Mutations in a nanobody designed against a Fis family transcriptional regulator

The target is a Fis family transcriptional regulator from an unclassified Caballeronia, possibly a single domain of it: MPAMSRHLKALFLPMDQSSVNQISLQFRLALETIRHGAGNRASAHCLAQVTLLTGFLTQAGHGLLETKFLDSVERQVSDLLDHGRDSGEWLFPQPLVEALTVIVNEHDRQLRETRLQAIVEASRRLDKLIRSSPAKQRLAGFDS

The starting nanobody, numbered sequentially along its chain, is: EVQLVESGGGLVQAGGSLRLSCVASGITVEDVDLAWYRQPPGNERDWVATILLLSKFYADSVKGRFTVSRDNAKNTLYLQMNSLEPEDTATYYCWDDDNKIWGQGTLVTVSS

Computed backbone of the complex, before any changes:
């Protein structure tokens, strides 16, 4: 009798390809929007979320990018969100667009290769950050 | 005291649908991380779905057939189960990950 069925291991396996494709598509659409100079609040917040999730997964041992790189992108996106909220201008400099492309590609790899439990834990960490701090809520893309 | 009470289980034929409810007290369902697990007869408890503030996650075996949701006015977590299969036969449990509390469970039996 099988003591270990496939549904007992769902959290220890990566999510299915269709789910990864749907999640990654949203981040890539946000990236295309800023690449074409059409940045807005929604696309900026979406890219802030993927930056934070990539960082959380990297801190948990599931990342290939350097911490200094991730910290730098996080700071630049935070500054851009503050500027956009204050002025209505959501323009991303080309170097930041290139850096965010690297992050979106890395997050796609993380989703494909990392056990689902770790993805859920990173997402839970984002939720708790949103609930606990207005400044962090602005970084994560929620207006307070 | 936090309490979770599941209901809506029963006997259903394959291909059918059921909606399970998990009524919470002592917490506000929108403020906590909630999940559904199930325990097939003679097996260990398996994760089914998790609902977070921004995201929902599903086991591969139920993706596209099951939907987790909240009703904040009723302080209730739901699991909508469509296209049920005999393999879905289990006792279904609500789980509060913040407080580490299980519900009592509701039995779902799917006949061929």
């Amino acid at each position: 009798m099988p003591a270990m069925s496939r549904h007992l291991k769902a959290l220890f396996l990566p999510m299915d390809q269709s789910s990864v494709n749907q999640i990654s598509l949203q981040f890539r659409l946000a990236l295309e929007t800023i690449r074409h100079g059409a940045g807005n609040r929604a696309s900026a917040h979406c890219l802030a979320q993927v930056t934070l999730l990539t960082g959380f997964l990297t801190q948990a041992g599931h990342g290939l990018l350097e911490t200094k790189f991730l910290d730098s992108v996080e700071r630049q996106v935070s500054d851009l969100l503050d500027h956009g909220r204050d002025s209505g201008e959501w323009l991303f400099p080309q170097p930041l667009v290139e850096a965010l492309t690297v992050i979106v590609n890395e997050h796609d790899r993380q989703l494909r290769e990392t056990r689902l439990q770790a993805i859920v834990e990173a997402s839970r960490r984002l939720d708790k950050l949103i609930r606990s701090s207005p400044a962090k809520q602005r970084l994560a893309g929620f207006d307070s | 005291e936090v309490q979770l009470v599941e209901s809506g289980g029963g006997l259903v034929q394959a291909g059918g649908s059921l909606r399970l409810s998990c009524v919470a007290s002592g917490i506000t369902v929108e403020d906590v991380d909630l999940a559904w697990y199930r325990q097939p007869p003679g097996n260990e408890r398996d994760w089914v779905a998790t609902i977070l503030l921004l995201s929902k996650f599903y086991a591969d075996s139920v993706k596209g057939r099951f939907t987790v949701s909240r009703d904040n006015a009723k302080n209730t977590l739901y699991l909508q189960m469509n296209s049920l299969e005999p393999e879905d036969t289990a006792t279904y449990y609500c789980w509060d990950d913040d407080n580490k509390i299980w519900g009592q469970g509701t039995l779902v039996t799917v006949s061929s």

All structures and binding outcomes here are computer predictions, not measurements.

The first design mutates threonine 50 to valine in the binder's CDR2, where the threonine only grazes target Val120. According to the structural model, this increases binding. Val50 now rests against Val120, and binder Leu52 gains contact with target Arg124, although binder Asp33 loses its salt bridge to target Arg131. Replacing a hydroxyl with a methyl probably suits the nonpolar neighbor. This design becomes the parent.

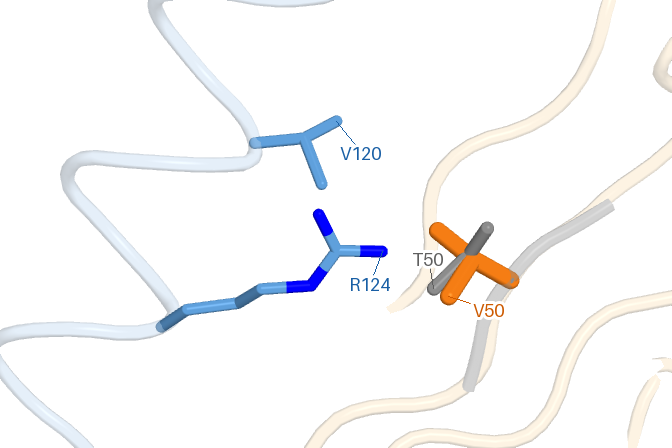
Threonine 50 to valine near target Val120 and Arg124, with the old side chain gray, the new one orange and target residues blue. These views use one predicted model apiece and draw its polar contacts as dashes; the text counts only contacts that most of the models share.

Next come alanine 59 to leucine and aspartate 97 to tyrosine. Ala59 brushes target Ala10, while Asp97, in CDR3, forms a salt bridge with target Arg124 but lies near the target's like-charged Glu121. Our computational screen predicts that the pair strengthens binding. Leu59 still only brushes Ala10, Tyr97 lies against Arg124, and binder Asp98 takes up a salt bridge with that arginine. Binder Asp33 also regains its bridge to target Arg131. Relief of charge repulsion may help, though this design cannot separate the two mutations. Both pass into the new parent.

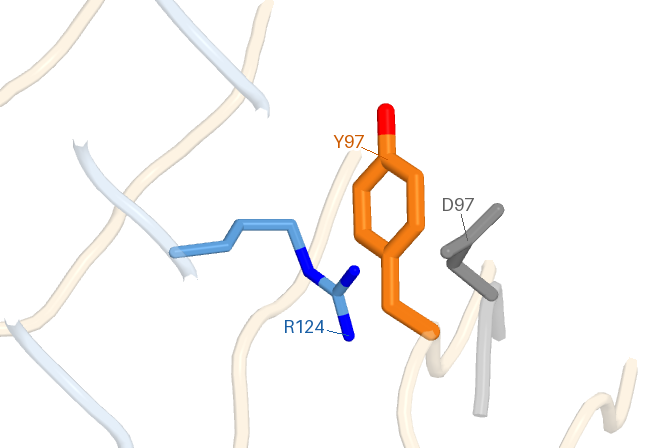
Aspartate 97 to tyrosine beside target Arg124.

Leucine 54 to valine is then paired with aspartate 98 to asparagine. Leu54, in CDR2, sits against target Gln49, Leu126 and Ile130, and Asp98 pairs with target Arg124. With these mutations built in, the target is expected to find the binder a far looser partner. No reliable binding arrangement emerges. Shortening the hydrophobic side chain and removing the charge could each be responsible, and neither mutation is kept.

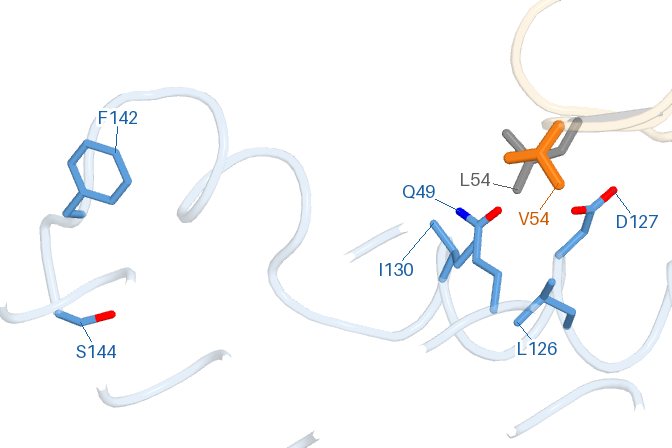
Leucine 54 to valine, with target residues including Gln49, Leu126 and Ile130.

Another design combines leucine 54 to phenylalanine, at that same patch, with tyrosine 58 to asparagine, at a CDR2 position without lasting target contact. Carrying both, the binder is probably much weaker than the parent. It shifts on the target, and Phe54 meets target Asp127, Ile130, Arg131 and Ala140, while binder Leu53 loses its packing against Asp127 and Ile130. The larger ring may displace its neighbor, but Asn58, though also clear of the target, could contribute.

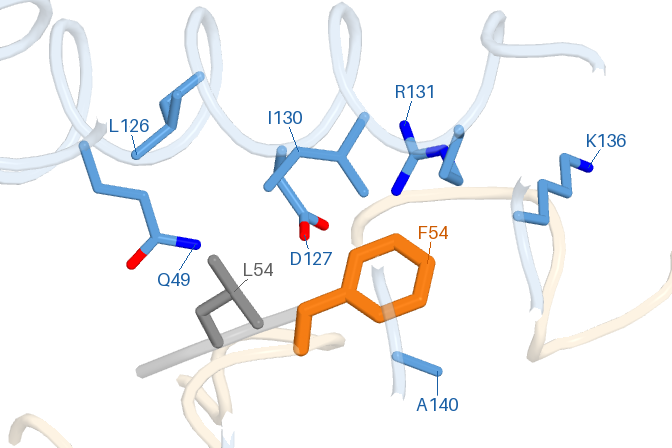
Leucine 54 to phenylalanine, with target residues including Asp127, Ile130, Arg131 and Ala140.

Leucine 53 to lysine comes with tyrosine 58 to valine. Unlike Tyr58, Leu53 is at the interface, lying against target Asp127, Ile130 and Arg131 with a backbone hydrogen bond to Asp127. Against the parent, this design likely loses heavily on binding. Lys53 keeps those contacts and adds target Phe142, while Val58 stays off the target, so the contacts do not explain the loss. A charge near Ile130 and Arg131, or the missing ring at 58, may be the cost.

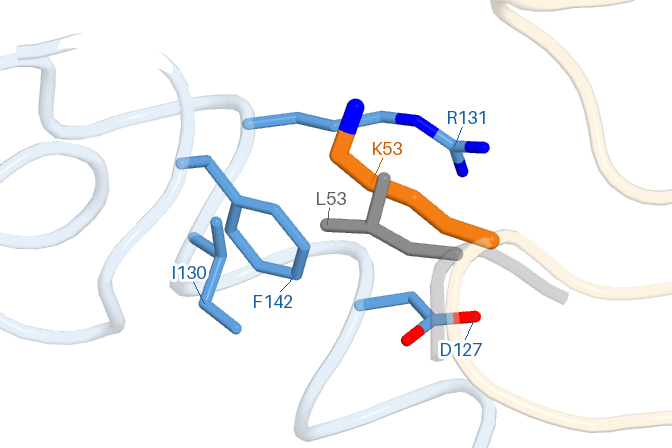
Leucine 53 to lysine among target Asp127, Ile130, Arg131 and Phe142.

The next design has aspartate 33 to phenylalanine and leucine 54 to lysine. Asp33, in CDR1, bridges target Arg124 and Arg131, and Leu54 covers the patch around target Leu126. Under these mutations, predicted affinity falls sharply, and the model cannot place the binder with confidence. One mutation removes an acid between two arginines and the other brings a charge to a largely nonpolar surface, so either could do the damage.

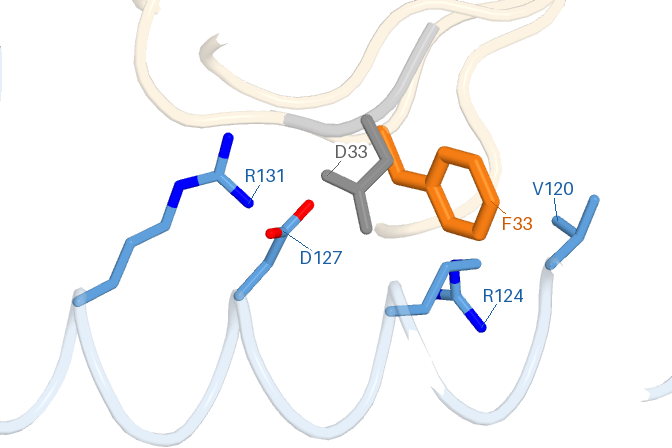
Aspartate 33 to phenylalanine, overlaid on the parent's pose, with target Val120, Arg124, Asp127 and Arg131.

Valine 50 to alanine trims the side chain that rests on target Val120. According to the structural model, binding increases. Ala50 makes no persistent target contact, but binder Asp33 now packs against target Asp127, and binder Phe57 against target Ser123. A small nonpolar residue here may let its neighbors settle closer, which seems to matter more than touching Val120. This is the new parent, carrying Ala50, Leu59 and Tyr97.

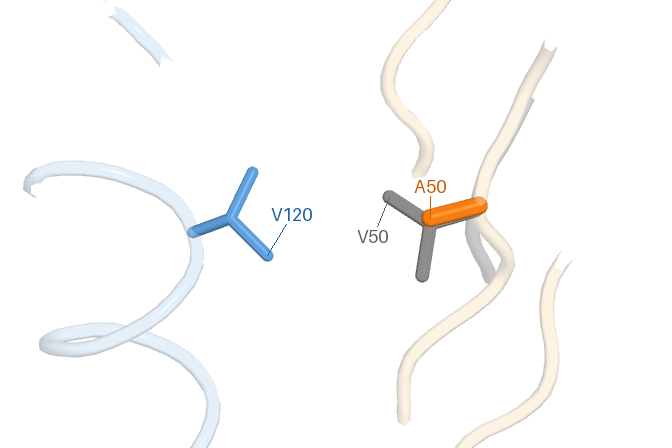
Valine 50 to alanine near target Val120.

Leucine 52 to tyrosine is combined with leucine 54 to lysine. Leu52, also in CDR2, lies on target Ser123 and Arg124, and Leu54 on target Gln49, Leu126 and Ile130. Our screen predicts much weaker binding and offers no dependable complex to inspect. Tyrosine may be too bulky against the target helix, but both designs containing Lys54 fare badly, so the lysine is just as suspect.

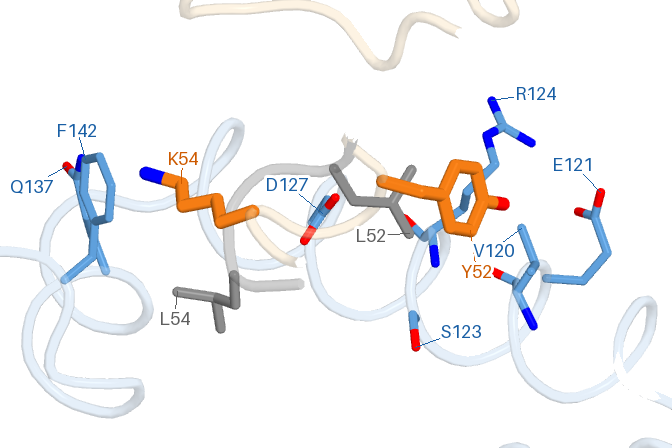
Leucine 52 to tyrosine and leucine 54 to lysine, overlaid on the parent's pose, with target residues including Ser123, Arg124, Asp127 and Phe142.

In CDR1, aspartate 31 to tyrosine changes a residue that makes a backbone hydrogen bond with target Arg131. The target is predicted to find this binder a looser partner. Tyr31 only skims Arg131, and neighboring binder Glu30 loses its own backbone hydrogen bond to it. The aspartate may help hold the loop in a shape that receives the arginine, with its negative charge adding some attraction.

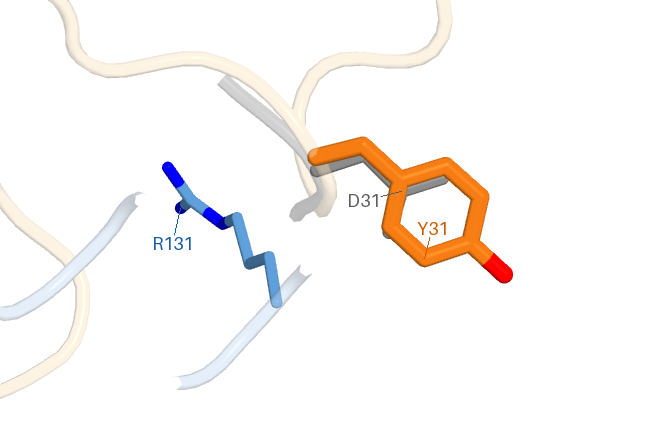
Aspartate 31 to tyrosine beside target Arg131.

Leucine 54 to isoleucine is tried with leucine 59 to alanine. In this parent Leu54 touches target Gln49, Leu126 and Ile130, and Leu59 rests on target Ala10. Carrying both, the binder probably binds about as well as the parent, which stays in place. Ile54 keeps Gln49 and Leu126 but gives up Ile130, and Ala59 hardly reaches Ala10. Unless the effects cancel, position 54 accepts a similar aliphatic side chain and the leucine at 59 adds little.

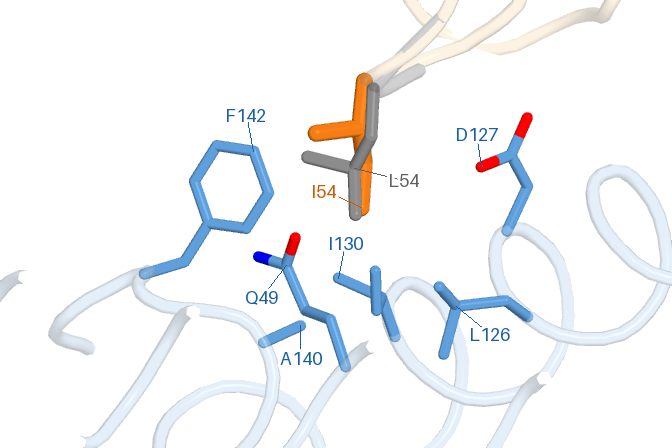
Leucine 54 to isoleucine, with target residues including Gln49, Leu126 and Ile130.

Leucine 59 to phenylalanine enlarges the side chain lying on target Ala10. Against the parent, it likely ties on binding. Phe59 touches the same alanine, and binder Leu54 picks up target Phe142 without evident benefit. Position 59 appears to have room for a ring but little more surface to offer it, and the parent keeps its leucine.

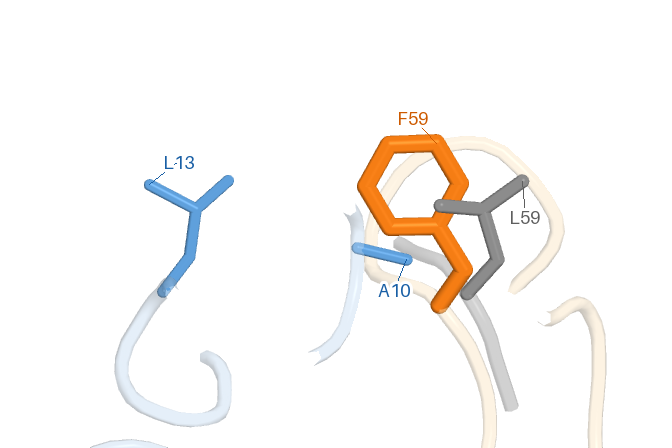
Leucine 59 to phenylalanine near target Ala10 and Leu13.

Phenylalanine 57 to leucine alters a CDR2 residue nestled among target Met15, Leu116, Ile119, Val120 and Ser123. Under this mutation, computed affinity goes down. Leu57 makes only glancing contact with target Met15, Ile23, Leu116 and Val120, and binder Leu52 loses its packing against target Ser123 and Arg124. Leucine is presumably too small to fill this hydrophobic site, and new contacts from binder Tyr97 do not make up the difference.

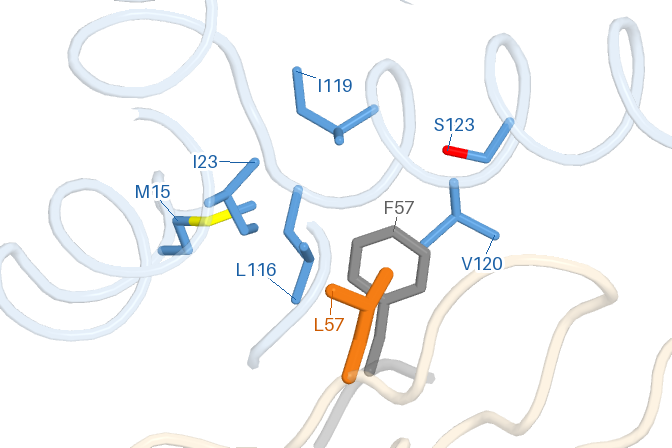
Phenylalanine 57 to leucine among target Met15, Ile23, Leu116, Ile119, Val120 and Ser123.

Tyrosine 58 to arginine changes, on its own, a residue with no lasting target contact. According to the structural model, binding decreases greatly. Arg58 does not engage the target either, yet the binder shifts, and its Glu30, Trp47 and Leu52 lose contacts with target Arg131, Ala10 and Arg124, respectively. Tyr58 may support the shape of the binding surface from within the nanobody, which would also fit the designs carrying asparagine or valine there.

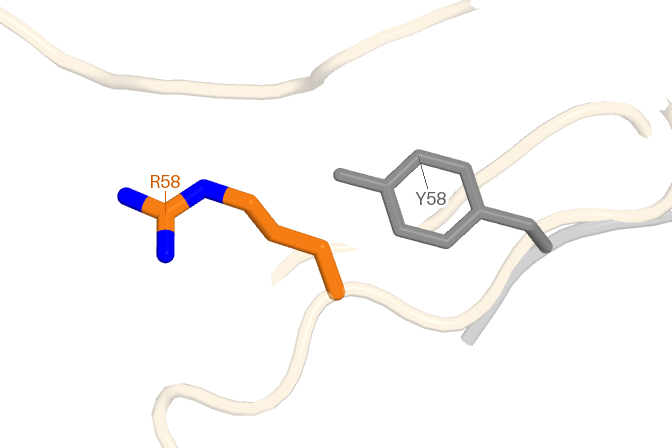
Tyrosine 58 to arginine, with the parent overlaid on the new pose and no target residue near enough to draw.

Tyrosine 97 to isoleucine replaces the ring lying against target Arg124. Our screen predicts that this weakens binding severely. Ile97 still touches Arg124, but packing is lost between binder Asp33 and target Asp127, and between binder Leu59 and target Ala10. These small changes hardly explain so large a drop. A flat aromatic face probably suits the arginine better than a branched aliphatic group does.

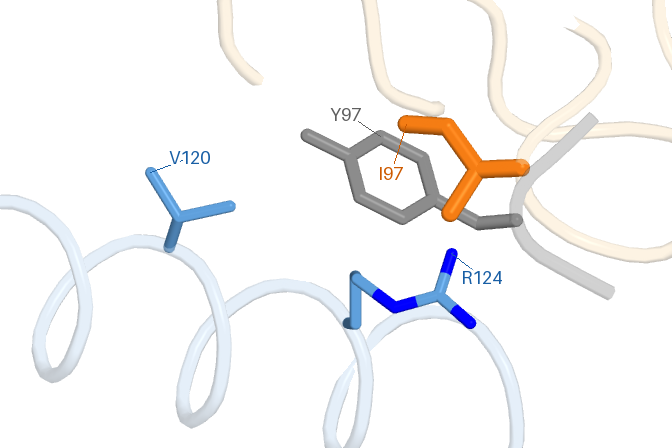
Tyrosine 97 to isoleucine near target Val120 and Arg124.

Phenylalanine 57 to tryptophan puts a larger ring into the site formed by target Met15, Leu116, Ile119, Val120 and Ser123. The target is expected to find this a looser partner than the parent. Trp57 keeps the hydrophobic contacts and reaches target Ile23, but loses Ser123. Taken with the leucine result, this suggests that the site selects for shape, with phenylalanine the closest fit of those tried.

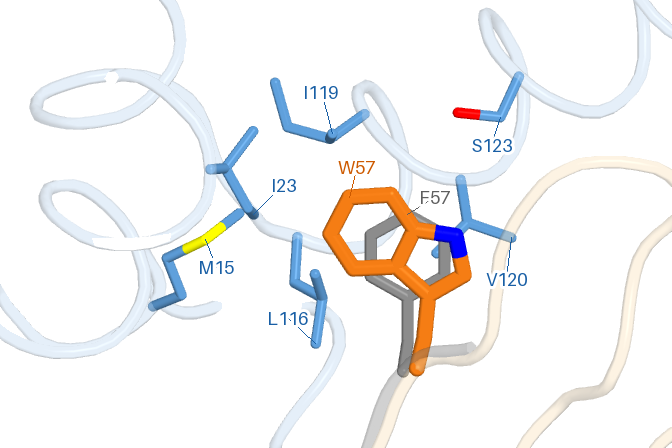
Phenylalanine 57 to tryptophan among target Met15, Ile23, Leu116, Ile119, Val120 and Ser123.

Tyrosine 97 to aspartate returns the residue against target Arg124 to its starting identity. Carrying it, the binder is probably far weaker than the parent. Asp97 forms a salt bridge with Arg124, but binder Asp98 loses its own, so the acids appear to compete for one partner. Tyrosine seems to let the arginine have both a ring and an acid, and this single reversal points to Tyr97 as the main source of the earlier gain alongside Leu59.

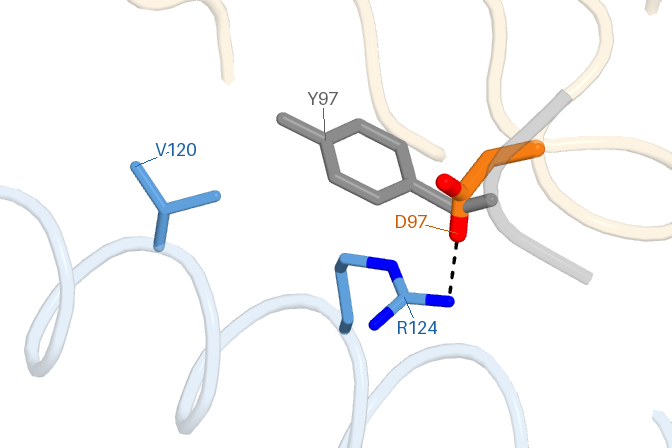
Tyrosine 97 to aspartate near target Val120 and Arg124.

Valine 32 to aspartate places an acid at a CDR1 position that just reaches target Arg131. Under this mutation, modelled affinity goes down. Asp32 remains at the fringe of Arg131 and forms no salt bridge, while binder Glu30 loses its backbone hydrogen bond to the arginine. The added charge probably disturbs the loop without being placed to pair with anything.

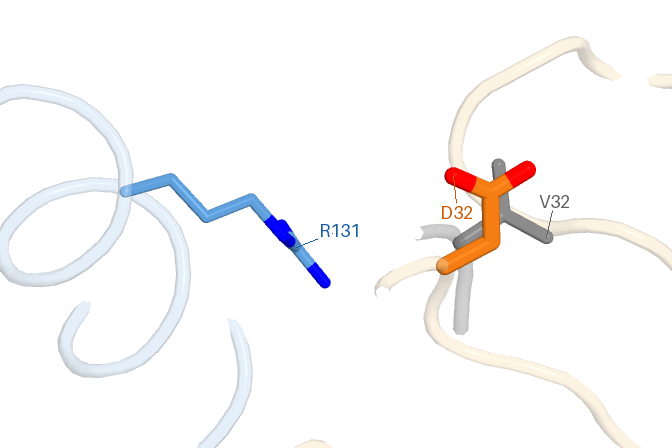
Valine 32 to aspartate beside target Arg131.

Leucine 53 to tyrosine changes a residue that, in this parent, contacts target Asp127, Ile130, Arg131 and Phe142. Against the parent, it likely loses on binding by a wide margin. The binder's placement is too uncertain to read new contacts from it. A rigid, bulkier ring may not fit where leucine does, and a preference for a moderate nonpolar side chain would agree with the lysine design too.

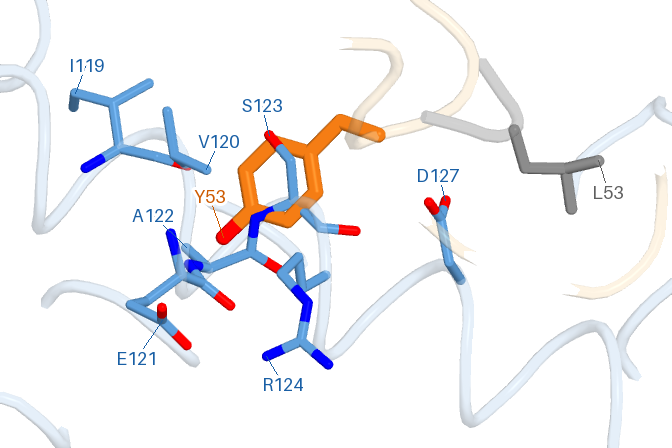
Leucine 53 to tyrosine, overlaid on the parent's pose, with target residues including Val120, Ser123, Arg124 and Asp127.

The best design overall carries threonine 50 to alanine, alanine 59 to leucine and aspartate 97 to tyrosine, and is predicted to bind far better than the starting nanobody, with a confidently modelled interface. Its sequence is: EVQLVESGGGLVQAGGSLRLSCVASGITVEDVDLAWYRQPPGNERDWVAAILLLSKFYLDSVKGRFTVSRDNAKNTLYLQMNSLEPEDTATYYCWDYDNKIWGQGTLVTVSS

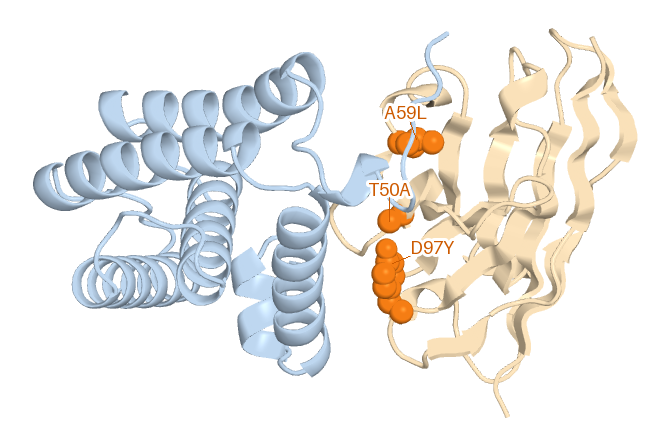
The whole final complex, with the target pale blue, the binder pale orange and side chains that differ from the start as orange spheres.

The predictions favor a binder that lays well-fitted hydrophobic side chains along the target's helical surface from Leu116 to Arg131. Binder position 57 prefers phenylalanine to leucine or tryptophan, while framework Trp47, never varied, covers target Ala10, Leu11 and Leu116. Leucines suit binder positions 52, 53 and 54, although only 53 is tested alone and isoleucine appears acceptable at 54. Position 50 does best small and nonpolar, and 59 seems permissive.

Around the target's arginines, the predictions favor careful placement over added negative charge. Target Arg124 is best served by binder Tyr97 with acids at 33 and 98, and target Arg131 by binder Asp33 and backbone hydrogen bonds with Glu30 and Asp31. The predictions argue against aspartate or isoleucine at binder position 97, tyrosine at 31, aspartate at 32 and, less certainly where mutations are paired, aromatic or charged replacements for the leucines at 52 to 54. They also favor keeping binder Tyr58, which appears to matter even without a steady contact of its own.